# Designing a minibinder against nyctalopin-like from Coraciiformes

Target sequence: MCKCAPEEIIHCNRSGLRALPAEIAASTTSLNLSNNYLRILTTSTFRNLTFLHSLWLDGNNLTFLSPGTFHALSKLRELKDSI

Starting minibinder: LKFNSITLKGADDSDVEKVLEIIKDISSEGSKKSDKKLVKKIVKRLSELFGNDLSDVKAIEKKDKIKILLERKDSSYNIELKKDKNN

This is the structural model for those sequences.
Amino acid sequence: MCKCAPEEIIHCNRSGLRALPAEIAASTTSLNLSNNYLRILTTSTFRNLTFLHSLWLDGNNLTFLSPGTFHALSKLRELKDSI
Amino acid sequence: LKFNSITLKGADDSDVEKVLEIIKDISSEGSKKSDKKLVKKIVKRLSELFGNDLSDVKAIEKKDKIKILLERKDSSYNIELKKDKNN
């Protein structure tokens, strides 16, 4: 289950997610999706989260990342991913 | 040697995907390469990507991670590679 913290920080880590929840506020600046079951990211996945500075995707075993997946994230300053 | 994760700080959206591609490509070449050889290759590929915008590159090798610091004209780009346990 995702938990809100101060400064538009959302913790969705270890929440059993297979897709990004629809209820993530567009004002979110930090999104922790670590240790879920996200496998495919596309250009639509983060399209509305244009204020994101920080995005954690590690621990998901991502198998596909469409070119342009992060295109809308013009303010992105930190990305964590598994290798 | 294998890495568990990568953290990119100071990224802009067009560089993030290219940097991820470079790191993942080099990491997939196998776990038998030394830390020194992998770091050297990563630094080379990143220097080619940023070209004349890059004023300095430093690699800091630690027990559990490797930090690569890219100094650009107006900014710094920080890459942290978390090592797999005890290869």

Every structure here, and every gain, loss or lack of change, is a computed estimate rather than a measurement.

## The first strand and its neighboring helix

The first variant, K9E, replaces a lysine on the binder's first strand that rests against target Glu78 and forms a salt bridge with it. Predicted affinity falls, and no reliable pose emerges. The likely cause is repulsion between the two glutamates.

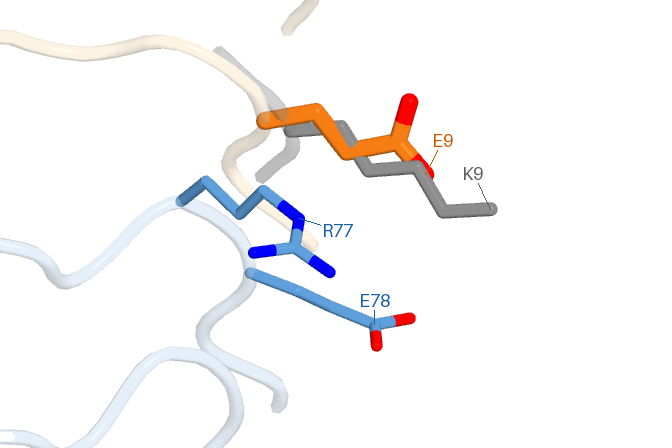
K9E near target Arg77 and Glu78, with the old side chain in gray, the new one in orange and target residues in blue. Each close-up shows one of several predicted models, with close polar atoms joined by dashes; the description keeps to bonds found in a majority of the models.

L8I/V16E/L20K changes three binder residues that pack against target Leu79; Leu8 also pairs with its backbone, and Val16 reaches target Phe70. The variant is predicted to be severely damaging, and its placement is uncertain. Charges on a hydrophobic patch are the probable cost, though the mutations are not separated.

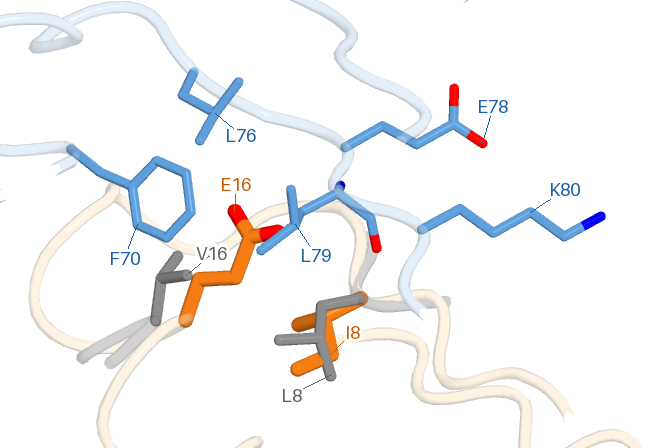
L8I and V16E, overlaid on the earlier pose, with target Phe70, Leu76 and Leu79.

S5L enlarges a strand residue that only grazes target Lys80 through Ile83. It underperforms in silico, with no dependable binding geometry. Leucine may fit poorly along this largely polar stretch.

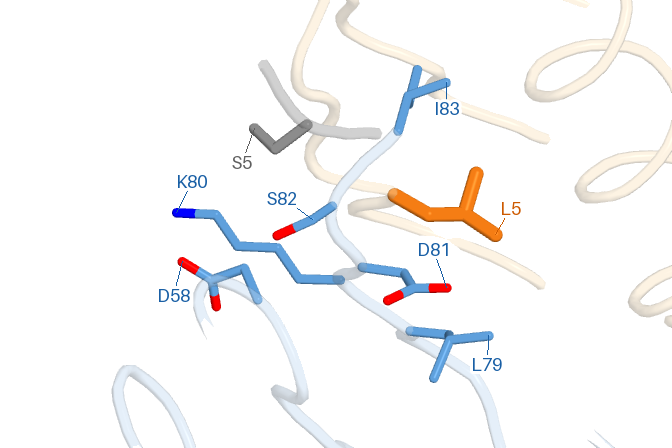
S5L, overlaid on the earlier pose, beside target Lys80 to Ile83.

In T7N/K24R/L81K, binder Thr7 lies lightly against target Glu78 to Lys80, Lys24 forms a salt bridge with target Asp81, and the binder's own Leu81 brushes target Ile83. Predicted affinity falls sharply, and the pose is unresolved. Arginine keeps the positive charge, so weakening of the binder's strands is plausible, but no single mutation can be blamed.

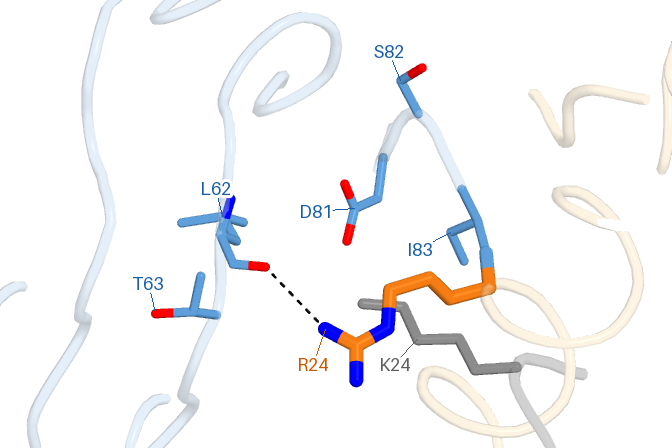
K24R with target Asp81, Ser82 and Ile83.

S5G/K9H removes the side chain near target Lys80 and replaces the lysine paired with target Glu78. It is predicted to destabilize the complex and yields no trustworthy pose. Glycine may loosen the strand, while histidine is shorter than lysine and mostly uncharged.

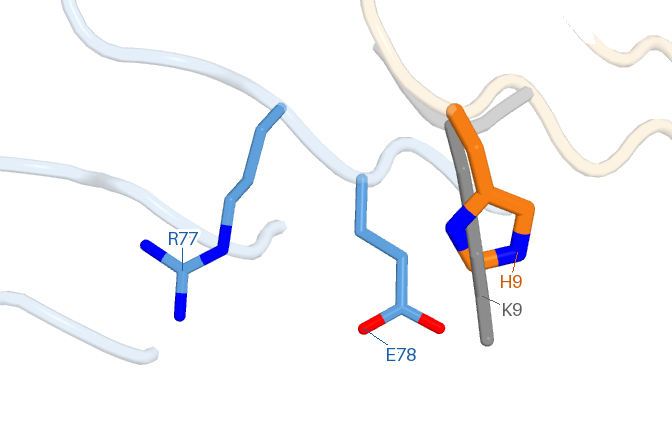
K9H with target Arg77 and Glu78.

A11N alters the loop after the strand, where binder Ala11 makes only glancing contact with target Leu76 and Arg77. Predicted affinity falls. The model cannot place this variant with confidence, and the old contacts offer no explanation.

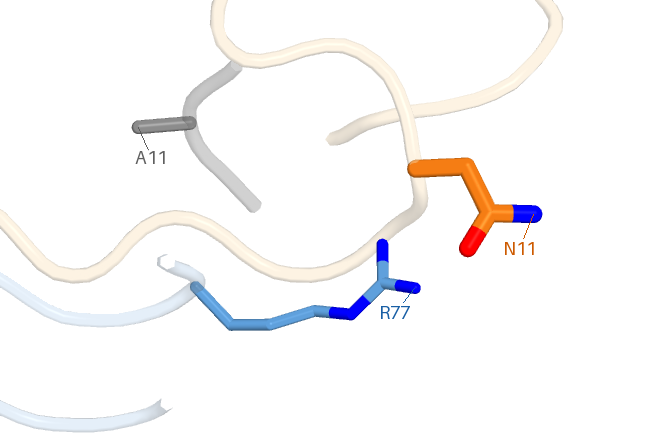
A11N, overlaid on the earlier pose, next to target Arg77.

L8I/D84N/K85P changes binder Leu8, with its backbone and side-chain contacts to target Leu79, and two tail residues that make no lasting target contact. It outperforms the starting design in silico and becomes the running best. Ile8 keeps the backbone hydrogen bond but loses the packing, so the contacts do not explain the gain. A β-branched residue may favor the strand, or the tail may contribute. Either way, L8I alone seems unlikely to account for the earlier loss with V16E and L20K.

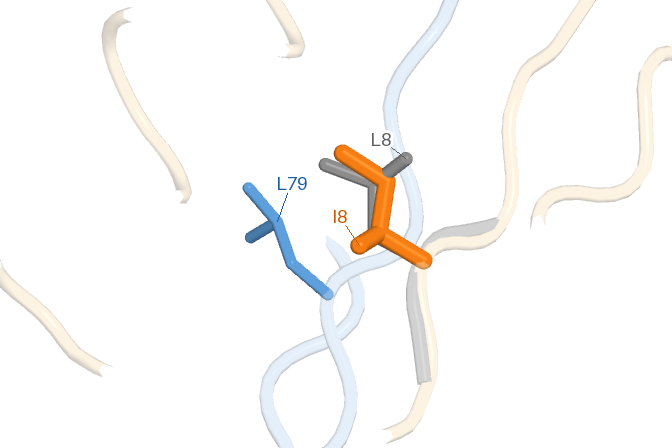
L8I beside target Leu79.

## The contacts from target Leu76 to Ile83

K9L/A11P replaces the binder lysine paired with target Glu78 and the alanine that skims Leu76 and Arg77. The pair is predicted to be tolerated, leaving the running best in place. Leu9 still lies against Glu78, and Pro11 remains peripheral. Binder Asp12 gains a salt bridge to target Arg77, Ser14 a hydrogen bond to the Leu76 backbone, and Phe3 a contact with Ile83. These may offset the lost Lys9 salt bridge, which appears dispensable here.

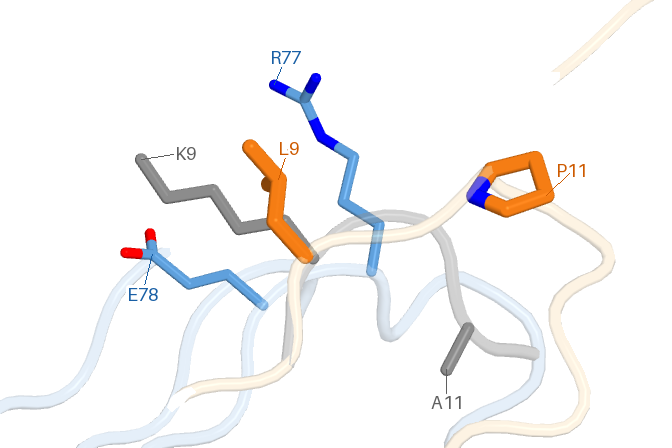
K9L and A11P with target Arg77 and Glu78.

I6V/S14K shortens binder Ile6, which pairs with the backbone of target Asp81 and packs against Asp81 and Ile83, and replaces Ser14, a helix residue with no persistent contact. Predicted affinity rises, and both mutations carry forward. Val6 preserves the isoleucine's contacts, Lys14 makes no stable ones, and binder Ser27 now meets target Ile83. The smaller valine may let the helix settle closer, or lysine may favor the helix itself.

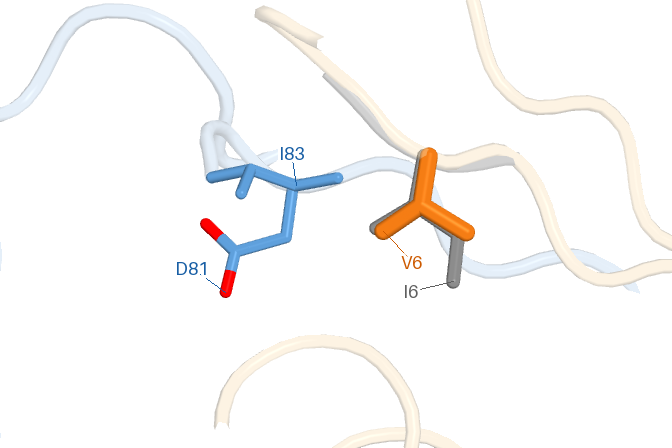
I6V with target Asp81 and Ile83.

V6R/S27L enlarges both of those binder residues that touch target Ile83, including the valine paired with Asp81. This variant underperforms the running best by a wide margin in silico, without a credible pose. Arginine could in principle pair with Asp81, but the site probably suits compact side chains, and either mutation could crowd it.

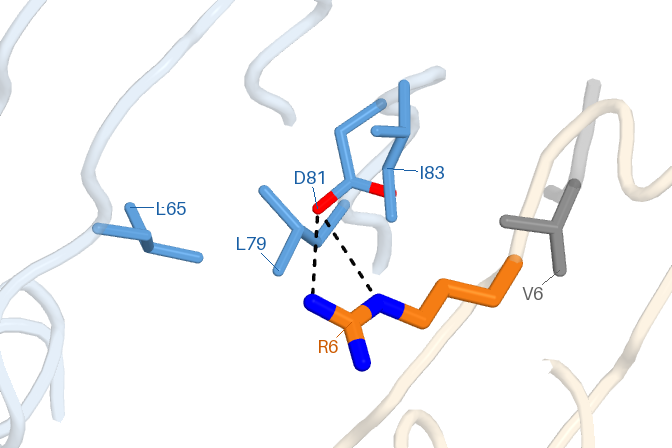
V6R among target Leu65, Leu79, Asp81 and Ile83.

F3K/I8L replaces binder Phe3, now only marginally in contact with target Ile83, and reverts the residue paired with the Leu79 backbone. It is predicted to destabilize the complex greatly, and no convincing arrangement is found. The starting design is confidently placed with Leu8, which casts suspicion on the lost phenylalanine, although the reversion may also cost something.

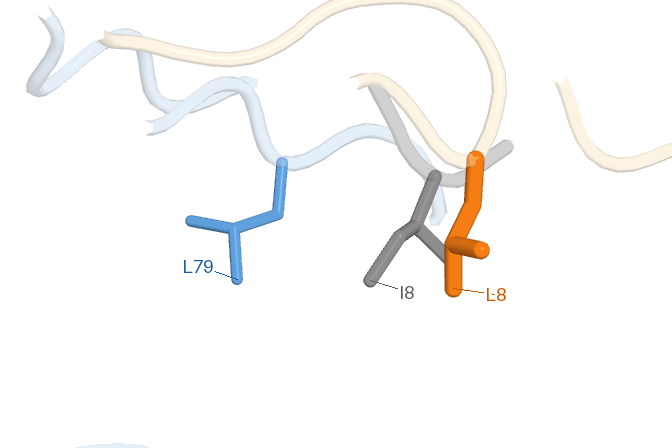
I8L, overlaid on the earlier pose, beside target Leu79.

K9E/V16A/S27A changes the binder's contacts with target Glu78, with Phe70 and Leu79, and with Ile83, respectively. The combination is predicted to be damaging. Glu9 and Ala16 retain only faint contacts, while Ala27 still meets Ile83. Binder Glu17 shifts its packing from target Gly68 to Pro67 and loses its hydrogen bond to Thr69. New contacts from Thr7 to target Lys80 and Leu20 to target Asp81 apparently cannot make up for charge repulsion and thinner hydrophobic packing.

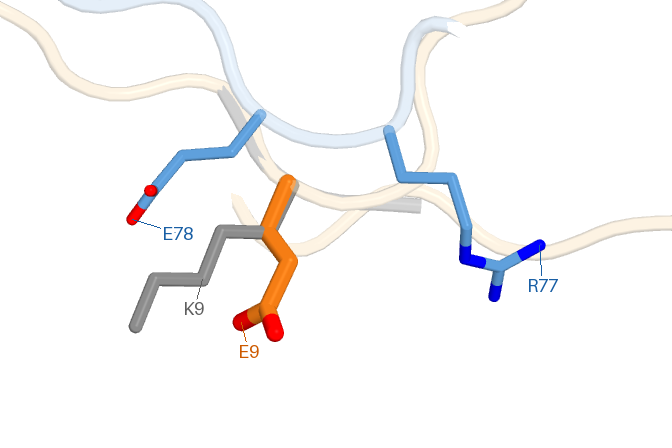
K9E with target Arg77 and Glu78.

## The loop and helix near target Phe70

A11I/D12E changes binder Ala11, at the fringe of target Leu76 and Arg77, and Asp12, which has no steady partner. Predicted affinity is essentially unchanged, and neither mutation is kept. Ile11 packs along target Leu76 through Leu79, while Glu12 remains unengaged. Extra contact at this loop does not seem to be enough for a gain.

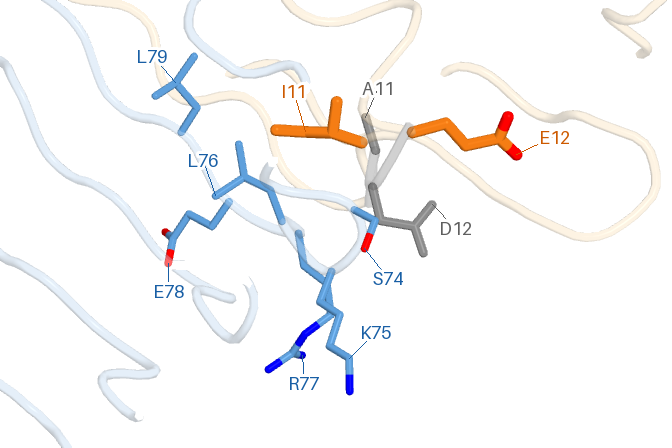
A11I and D12E alongside target Ser74 to Leu79.

D13A removes a carboxylate from the start of the binder's first helix, where it just reaches target Leu76. Predicted affinity rises substantially, giving a new running best. Ala13 packs against target Phe70, and target Ile83 trades contacts with binder Leu1 and Ser27 for one with Ile23. This mutation acts alone, so the credit is its own. Aspartate is probably costly to desolvate beside Phe70 and Leu76, whereas a methyl group can nestle there.

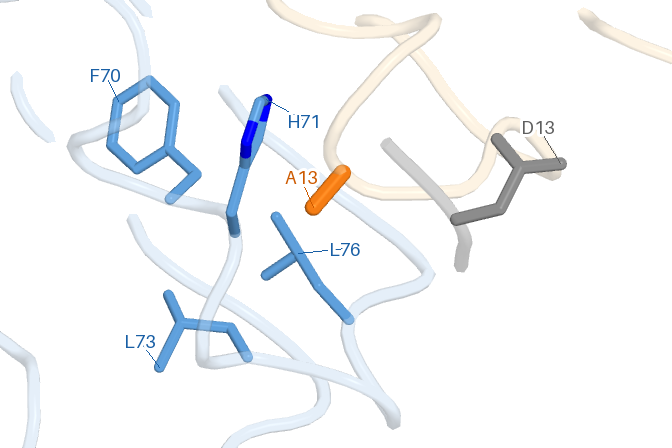
D13A with target Phe70, His71, Leu73 and Leu76.

S5T/V16I adds a methyl group both to binder Ser5, loosely alongside target Lys80 to Ile83, and to Val16, which now packs only against Leu79. The pair is predicted to be advantageous and joins the running best. Thr5 rests on target Lys80, and Ile16 spans Leu76, Arg77 and Leu79. Binder Ala13 also gains Leu76, while Phe3 loosens from Ile83. Threonine likely suits the strand better than leucine or glycine, and isoleucine may fill the hydrophobic patch more fully, but their shares are unknown.

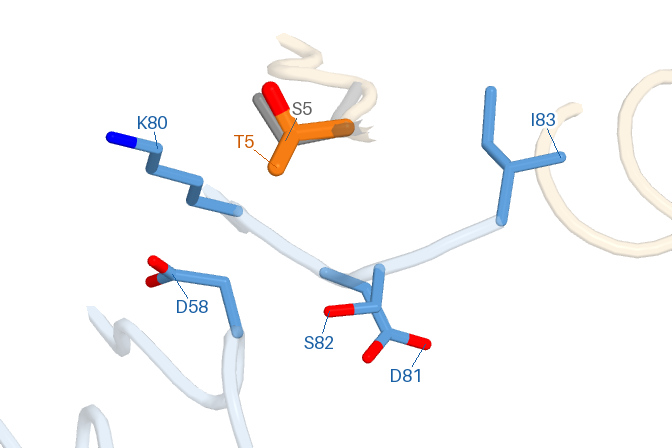
S5T with target Asp58 and Lys80 to Ile83.

K9R/A11N replaces binder Lys9, now touching target Glu78 without a salt bridge, and Ala11, still at the edge of Leu76 and Arg77. The variant is neutral in silico and is not carried forward. Arg9 restores the salt bridge, and Asn11 has no sustained contact. Binder Ala13 moves from target Phe70 to Ser74, Lys14 leaves His71 and Ile16 leaves Arg77, while Lys24 and Ser27 gain packing on Asp81 and Ile83. These shifts may cancel, and the earlier penalty for A11N may be masked or depend on context.

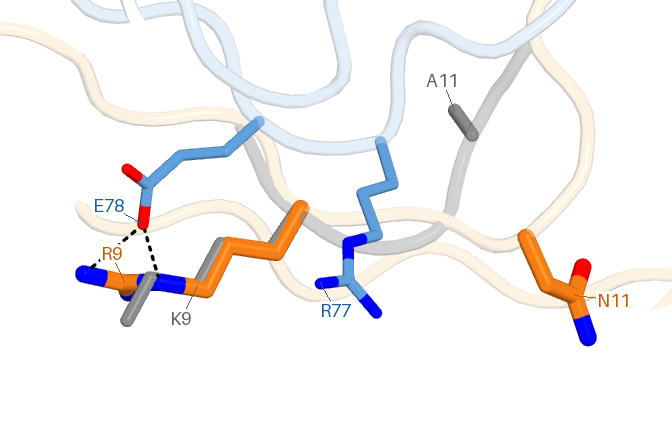
K9R and A11N with target Arg77 and Glu78.

F3A/I8P truncates the binder phenylalanine that lightly touches target Ile83 and puts proline at the residue paired with Leu79. Predicted affinity falls steeply, and the binder has no well-defined position. Proline lacks an amide hydrogen and probably disrupts strand pairing, though losing Phe3 may also matter.

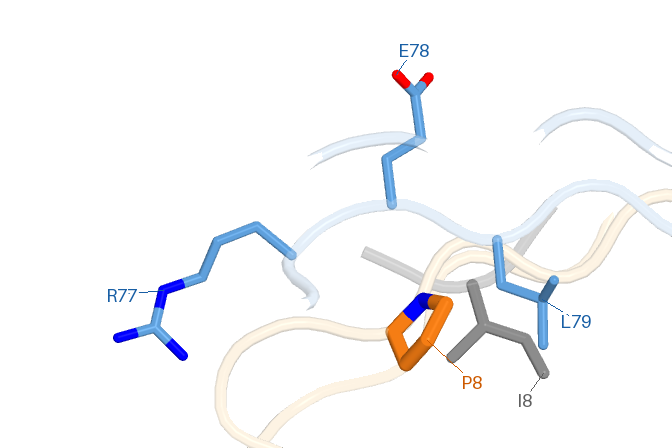
I8P with target Arg77, Glu78 and Leu79.

## The whole interface

The best design overall carries S5T/I6V/L8I/D13A/S14K/V16I/D84N/K85P. It far outperforms the starting design in silico, and its interface is modelled with confidence.

Final sequence: LKFNTVTIKGADAKDIEKVLEIIKDISSEGSKKSDKKLVKKIVKRLSELFGNDLSDVKAIEKKDKIKILLERKDSSYNIELKKNPNN

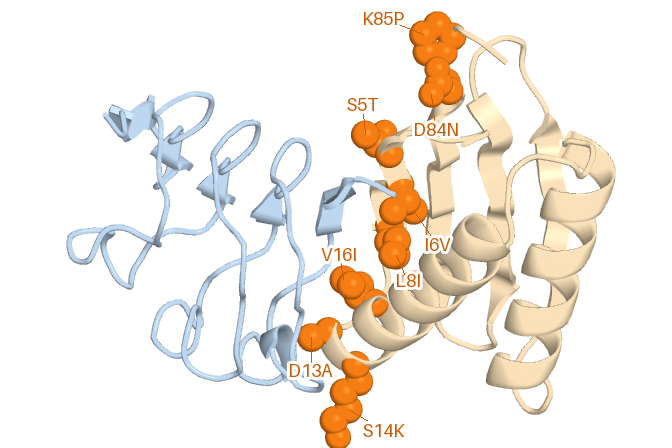
The final complex, with the target in pale blue, the binder in pale orange and side chains that differ from the start as orange spheres.

The predictions favor a binder that pairs along the target's strand, with backbone hydrogen bonds from binder positions 4, 6, 8 and 10 to target Ile83, Asp81, Leu79 and Arg77. Compact β-branched residues suit this strand: threonine at 5, valine at 6 and isoleucine at 8. Position 9 accepts lysine, arginine or leucine against target Glu78, in the combinations tried, while both variants with glutamate lose predicted affinity.

On the binder's helix, the predictions favor nonpolar side chains facing target Phe70, Leu76 and Leu79, with alanine at 13 the best-supported choice and isoleucine at 16 beside it. Binder Glu17 hydrogen-bonds to the backbone of target Gly68 to Phe70, and Lys24 pairs with target Asp81; neither is mutated alone, so keeping them is the cautious choice.

The predictions argue against aspartate at binder position 13, leucine at 5 and added bulk at 11 as a route to gains. On evidence from combined mutations only, they also discourage charges at 16 and 20, large residues at 6 and 27, glycine or proline within the pairing strand, and removal of Phe3.